The target was dTDP-4-dehydrorhamnose 3,5-epimerase, a bacterial enzyme of the pathway that makes the sugar rhamnose.

Target sequence: MKVTETTVSGCFILEPKVFGDPRGYFFESFNTKSFKAAIGAEVNFVQDNQSFSSKGVLRGLHAQKGEFAQAKLVRVLQGAVLDVAVDARRDSPTFGQHVAVELSSENKKQLFVPRGFLHGFIVLTDTAEFFYKCDNYYNKDAEWGVKYNDDQLDIDWQLPSELFKLSEKDMILPSFVEAVGNI

The starting design was a 69-residue minibinder: SRLREFLQRIKDRLRKQMRRLFRRIRRVDRAQRREGANEESEEEKAALFAIAKILFSLYKRINRAEKAL

Modelled complex:
Amino acid sequence: MKVTETTVSGCFILEPKVFGDPRGYFFESFNTKSFKAAIGAEVNFVQDNQSFSSKGVLRGLHAQKGEFAQAKLVRVLQGAVLDVAVDARRDSPTFGQHVAVELSSENKKQLFVPRGFLHGFIVLTDTAEFFYKCDNYYNKDAEWGVKYNDDQLDIDWQLPSELFKLSEKDMILPSFVEAVGNI
Amino acid sequence: SRLREFLQRIKDRLRKQMRRLFRRIRRVDRAQRREGANEESEEEKAALFAIAKILFSLYKRINRAEKAL
Repeated sequence: MKVTETTVSGCFILEPKVFGDPRGYFFESFNTKSFKAAIGAEVNFVQDNQSFSSKGVLRGLHAQKGEFAQAKLVRVLQGAVLDVAVDARRDSPTFGQHVAVELSSENKKQLFVPRGFLHGFIVLTDTAEFFYKCDNYYNKDAEWGVKYNDDQLDIDWQLPSELFKLSEKDMILPSFVEAVGNI
Repeated sequence: SRLREFLQRIKDRLRKQMRRLFRRIRRVDRAQRREGANEESEEEKAALFAIAKILFSLYKRINRAEKAL
């Protein structure tokens, strides 16, 4: 398994070892021992989430605050997305920085997003099956978020903006500084 | 390098100032919850957020400059 720490502290790209022959392929999508060795920390994943979305669907940027914070291990089962993580940890040396990583069924890359990050993605292919493990349960009262097009974060979602499809809730999220200041 | 160290020191100071502004915003929020919001307290919060946005803009520019080294 290849492990690369991104430019944002504690956020890692994981690339599994793939075993293939003429019939297809096999790889361990998750193994607790190798994961702990890869990121240097123990993470207890307790919930898996999956969604199906069409091209241009953009979900985010979302997080849960306080004791309900979630770390996530993200991968794509079919298709491709641009996965985006923003460091919202006020004491982090990479506070306010982001990474954007293409995750696909073809490249089999996974992104580990630590607790204290905002997270979102946009679907790049006609469809995508999006999957992630998280280390804490959903809590509605702990939800917070930041608008996808915050001028200061300046995230490049890689598709023309006329293709974007967001929920009404995601369209009205606050700016990064306002959101961080209110949590 | 001396330049990289200088940029890192500026970043550290900007992070500390932003944290202080966020704490002040939280204090205003707590006071509003106890006593109710008014025009004066809303104007104070708006000013604090405006300053925080300016500091964050500079912080992001320092990050960009550091990465270019």

The site comprised three stretches of the target: R90 to Q97, a loop running into a strand; the loop residues Q152 and L153; and the largely helical end of the chain, S175 to I183. The binder faced it with two helices, presenting R15, M18, R19 and F22 from the first and F49, K53, F56, Y59, K60 and N63 from the second.

All structures and binding outcomes here came from computation, not experiment. Each round mutated the best design so far, called the parent sequence, and mutations always refer to the binder.

Round 1 introduced F56I+Y59F+K67R, all in the second helix. F56 had nestled among target F95, G96, Q152, L153, F176 and V177, Y59 had hydrogen-bonded to the backbone of target F95, and K67 had only grazed target Q97. Predicted binding strength was far lower than for the parent sequence. No reliable placement of the binder emerged. Losing an aromatic ring at 56 or a hydroxyl at 59 could have mattered, but the mutations could not be judged separately.

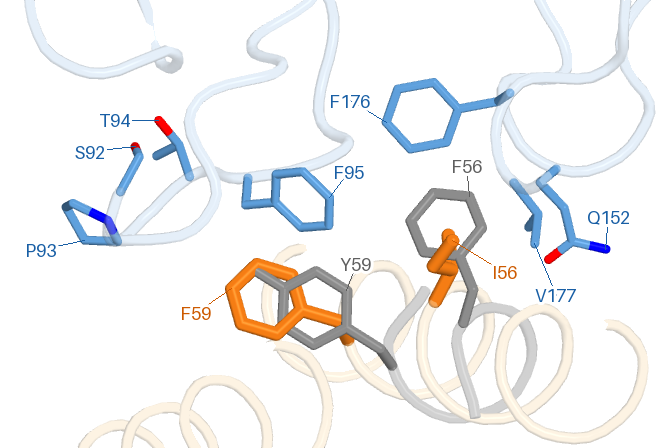
F56I and Y59F near target F95, F176 and V177, with old side chains in gray, new ones in orange and target residues in blue. Throughout, dashed lines are the polar contacts of just the one model drawn; some don't hold up in repeat predictions, and the text doesn't count them.

Round 2 made F56L alone, in the same mostly hydrophobic hollow of the target. Should the binder carry this mutation, its affinity was expected to fall steeply. The complex could not be modelled with confidence. Leucine is hydrophobic too, so the hollow probably required the size and flat face of the ring.

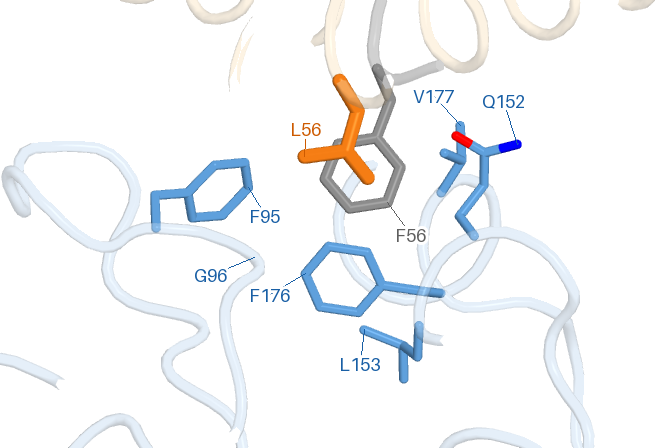
F56L among target F95, G96, Q152, L153, F176 and V177.

Round 3 tried R26F in the first helix, where the arginine had brushed target G181 and I183. The prediction marked this variant as a much poorer binder, with no dependable pose. Such light contacts did not explain so large an effect, although a rigid, nonpolar ring may have been ill suited to the edge of the interface.

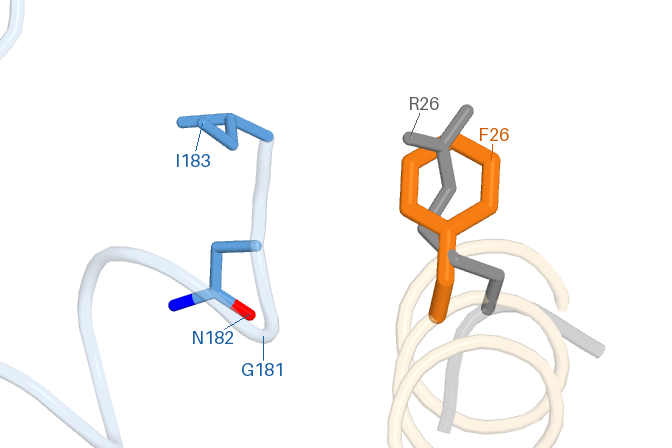
R26F beside target G181, N182 and I183.

Round 4 reversed a charge with K60E. The lysine had donated a hydrogen bond to the backbone of target G96. If tested, the variant was expected to come out far behind the parent sequence. Its position on the target was uncertain. Glutamate cannot donate that bond and would offer negative charge to a carbonyl oxygen, a likely reason for the loss.

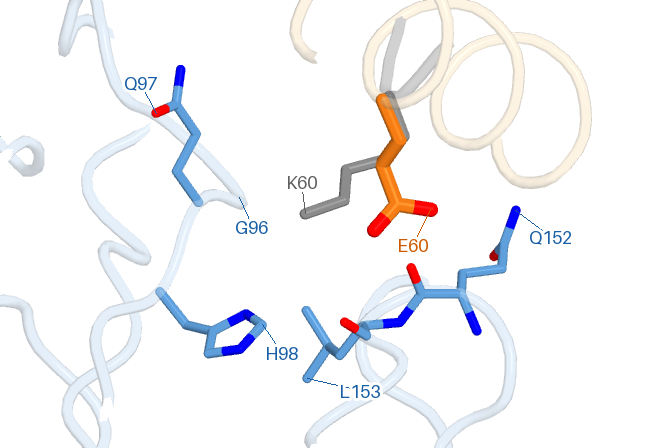
K60E, laid onto the earlier design's pose, near target G96, Q97 and Q152.

Round 5 combined R15D+F49Y+F56S. R15 had rested against target P93, F49 had covered target V177, E178, G181 and N182, and F56 had filled its hollow. With these mutations, modelled affinity fell sharply, and no trustworthy complex was obtained. Since even leucine had been insufficient at 56, small, polar serine was a natural suspect, though the other changes may have contributed.

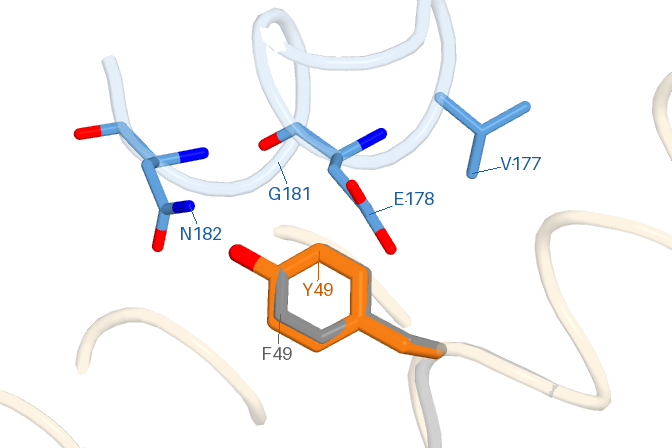
F49Y, laid onto the earlier design's pose, beside target V177, E178, G181 and N182.

Round 6 made R19N in the first helix. The arginine had lain against target R90 and D91, forming a salt bridge with the latter. Predicted binding strength was higher than for the parent sequence, and R19N was carried forward. The asparagine hydrogen-bonded to the backbone of target R90, while the salt bridge and the contact between binder R15 and target P93 disappeared. A short, neutral amide may have fitted the loop better, and it removed a positive charge from beside R90.

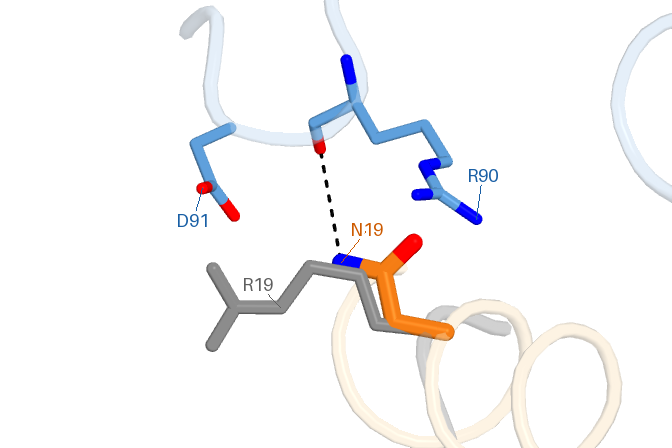
R19N next to target R90 and D91.

Round 7 turned to F22I, a helical turn further along. The phenylalanine had touched target R90, V177, V180 and G181. A binder carrying this mutation was expected to lose much of its affinity, and no convincing pose was found. The shorter, branched isoleucine probably could not span the gap between the target's loop and terminal helix.

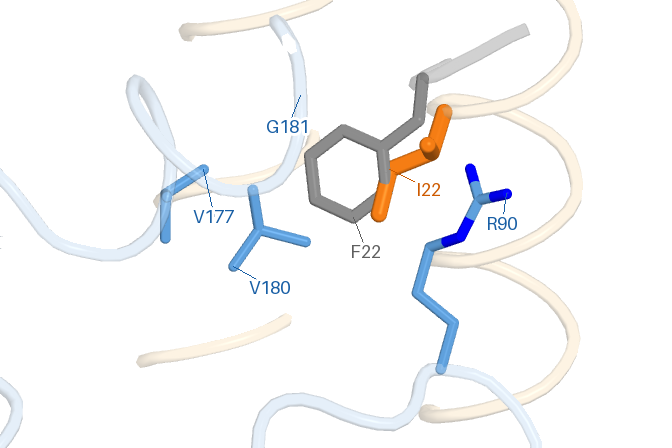
F22I among target R90, V177, V180 and G181.

Round 8 brought together F22M+R26K+Y59I. F22 had bridged that gap, R26 had skimmed target G181 and I183, and Y59 had both leaned on target F95 and bonded to its backbone. The computed verdict was much weaker binding, without a settled placement. The removal of two aromatic rings was a plausible cause, but no single mutation could be blamed.

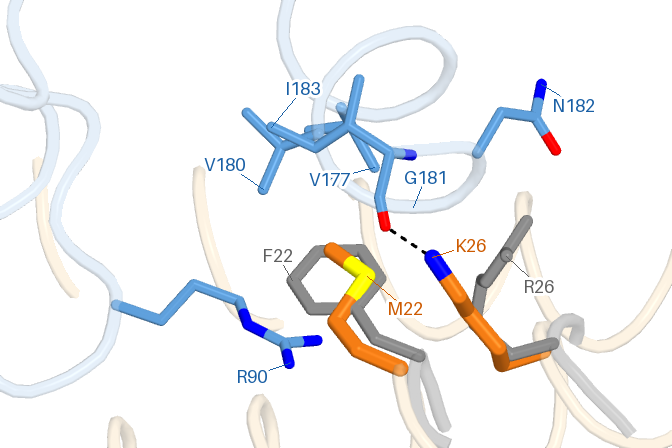
F22M and R26K near target R90, V177, V180, G181 and I183.

Round 9 tested F49V in the second helix, where the ring had stretched across target V177, E178, G181 and N182. The variant was predicted to finish behind the parent sequence. Valine reached only E178. Elsewhere, binder F22 exchanged target V177 for F95, binder I25 met target G181, and binder K53 gained contact with target Q152 but lost its salt bridge to E178. The small side chain apparently left the target's helix poorly covered and let the interface shift.

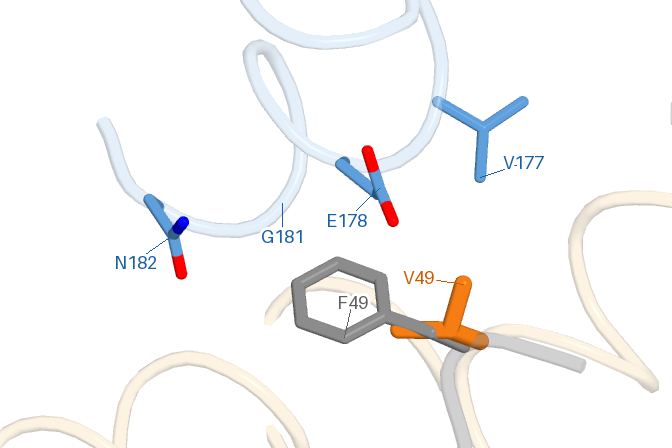
F49V facing target V177, E178, G181 and N182.

Round 10 introduced F49Y+F56M+K60F, altering the ring over the target's helix, the ring in the hollow and the lysine bonded to target G96. With this set, predicted affinity dropped a long way. Y49 hydrogen-bonded to target N182 in place of the former broad contact, M56 retained only target F95, F176 and V177, and F60 lay against target G96, Q152, L153 and F176 without the backbone bond. Binder M18 left target F95, and binder K53 and N63 lost their hydrogen bonds to target Q152 and Q97. The new ring at 60 seemingly could not repay these combined losses.

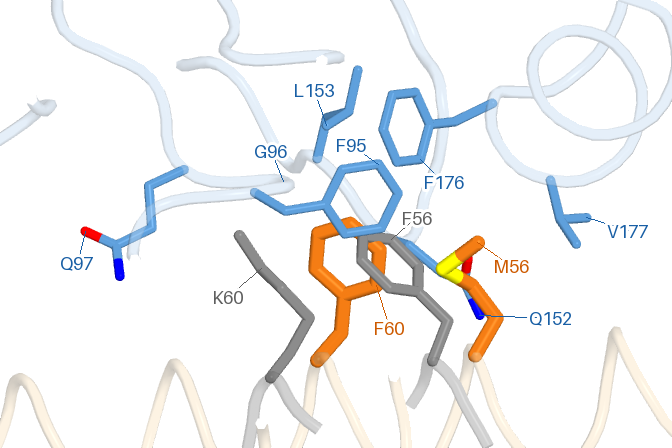
F56M and K60F near target F95, G96, Q152, L153, F176 and V177.

Round 11 made A52P in the second helix, at an alanine in marginal contact with target V177. Modelled binding strength was lower than for the parent sequence. Proline touched V177 just as lightly, so contacts did not account for the change. Lacking a backbone amide hydrogen, it probably strained the helix between F49 and F56.

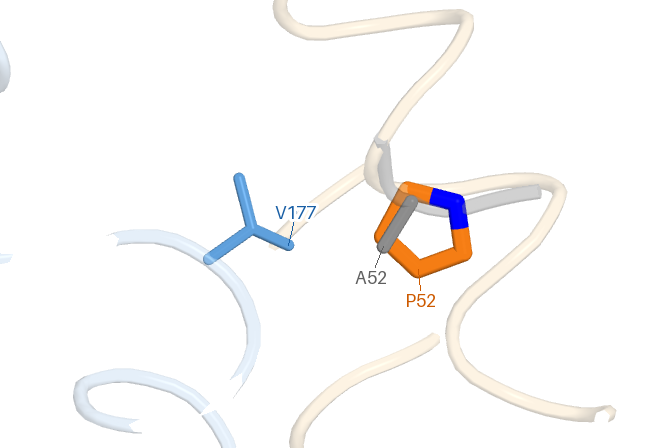
A52P beside target V177.

Round 12 paired K53E+N63S. K53 had contacted target V177, formed a salt bridge with E178 and made a hydrogen bond involving the backbone with Q152, while N63 had hydrogen-bonded to target Q97. Should the binder carry both, its affinity was expected to rise, and the pair joined the parent sequence. E53 kept only V177, S63 scarcely reached Q97, and binder F56 lost target L153. The contacts offered no explanation for the gain, and neither mutation could be credited alone.

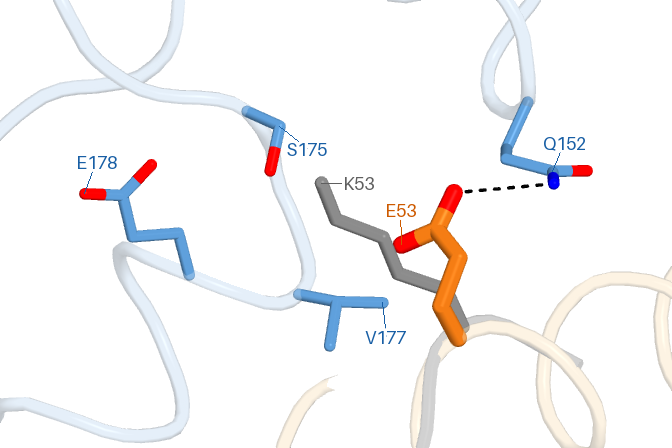
K53E near target Q152, S175, V177 and E178.

Round 13 added R23D+I51R+S57R. Neither R23 in the first helix nor I51 in the second had touched the target consistently, and S57 had just reached target Q152. The prediction described a better binder, so all three were kept. D23 formed a salt bridge with target R90, R57 lay against target Q152, and R51 still made no lasting contact. Binder N19 gained further hydrogen bonding to R90, and binder R26 bonded to the backbone of target V180. Complementary charge at 23 and longer reach at 57 were plausible contributors, though neither was isolated.

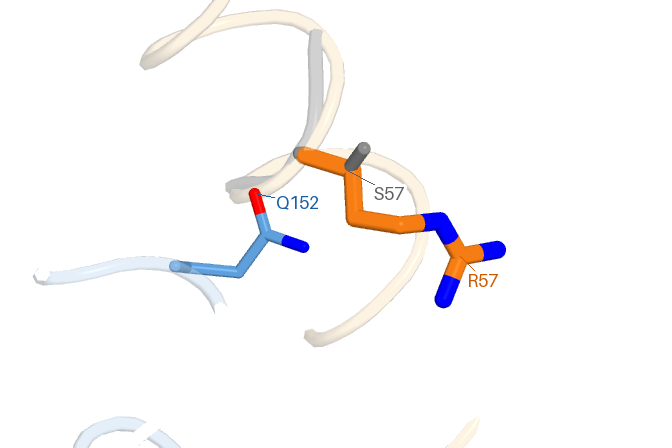
S57R alongside target Q152.

Round 14 made Y59F alone, removing the hydroxyl from a tyrosine that had rested on target F95 and bonded to its backbone. If tested, this variant was expected to trail the parent sequence. The ring stayed on F95, but its hydrogen bond was gone, as were those from binder R15 and R26 to the backbones of target S92 and V180. The hydroxyl probably helped hold the binder in register.

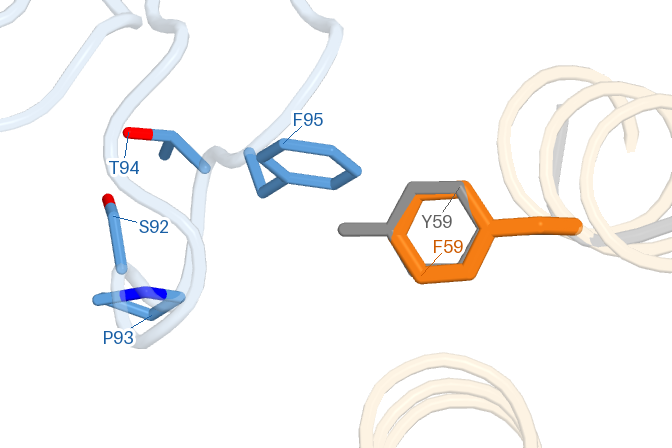
Y59F beside target S92, P93, T94 and F95.

Round 15 combined R30A+F49I+Y59F. R30, in the first helix, had made no persistent target contact, F49 had covered the target's helix, and Y59 had held target F95. With these changes, computed affinity fell heavily. A30 remained out of contact, I49 reached only target E178, and F59 touched F95 without a hydrogen bond. The first helix rearranged its contacts: binder K11 bonded to the backbone of target P93, R15 moved from target F95 to D91, F22 gained F95, and N19 lost its backbone bonding with target R90. The drawbacks seen separately at 49 and 59 may have compounded.

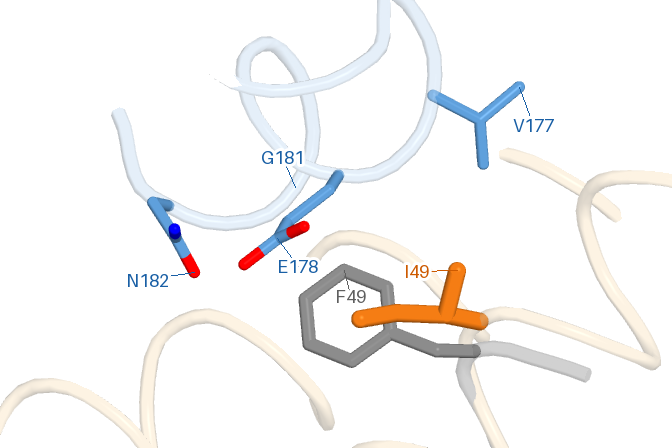
F49I facing target V177, E178, G181 and N182.

The best design overall came from round 13 and carried R19N+R23D+I51R+K53E+S57R+N63S. It was predicted to bind far better than the starting design, with a confidently modelled interface.

Final sequence: SRLREFLQRIKDRLRKQMNRLFDRIRRVDRAQRREGANEESEEEKAALFARAEILFRLYKRISRAEKAL

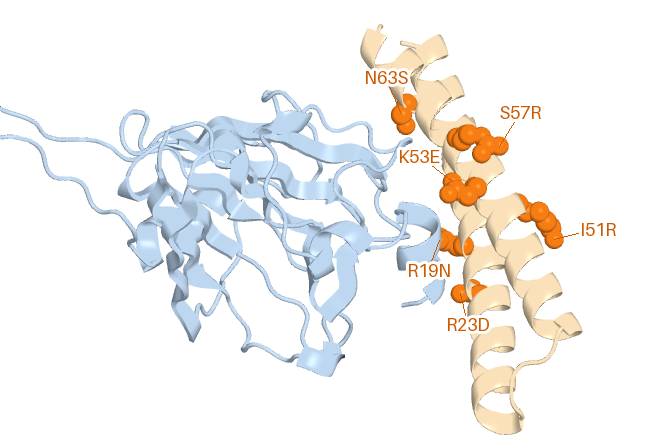
The whole final complex, with the target in pale blue, the binder in pale orange and side chains that differ from the start as orange spheres.

For this target, the predictions favored an aromatic core: binder F56 in the hollow by target F95, F176 and V177, F22 between target R90 and the terminal helix, and F49 along that helix. Around it they favored hydrogen bonds to the target's backbone, from tyrosine at 59 to F95, lysine at 60 to G96 and asparagine at 19 to R90. The best design also placed aspartate at 23 against target R90 and arginine at 57 against target Q152, although these were supported only as part of a group. The original salt bridges to target D91 and E178 appeared dispensable. The predictions argued against aliphatic replacements for the core rings, phenylalanine at 26 or 59, glutamate at 60 and proline at 52.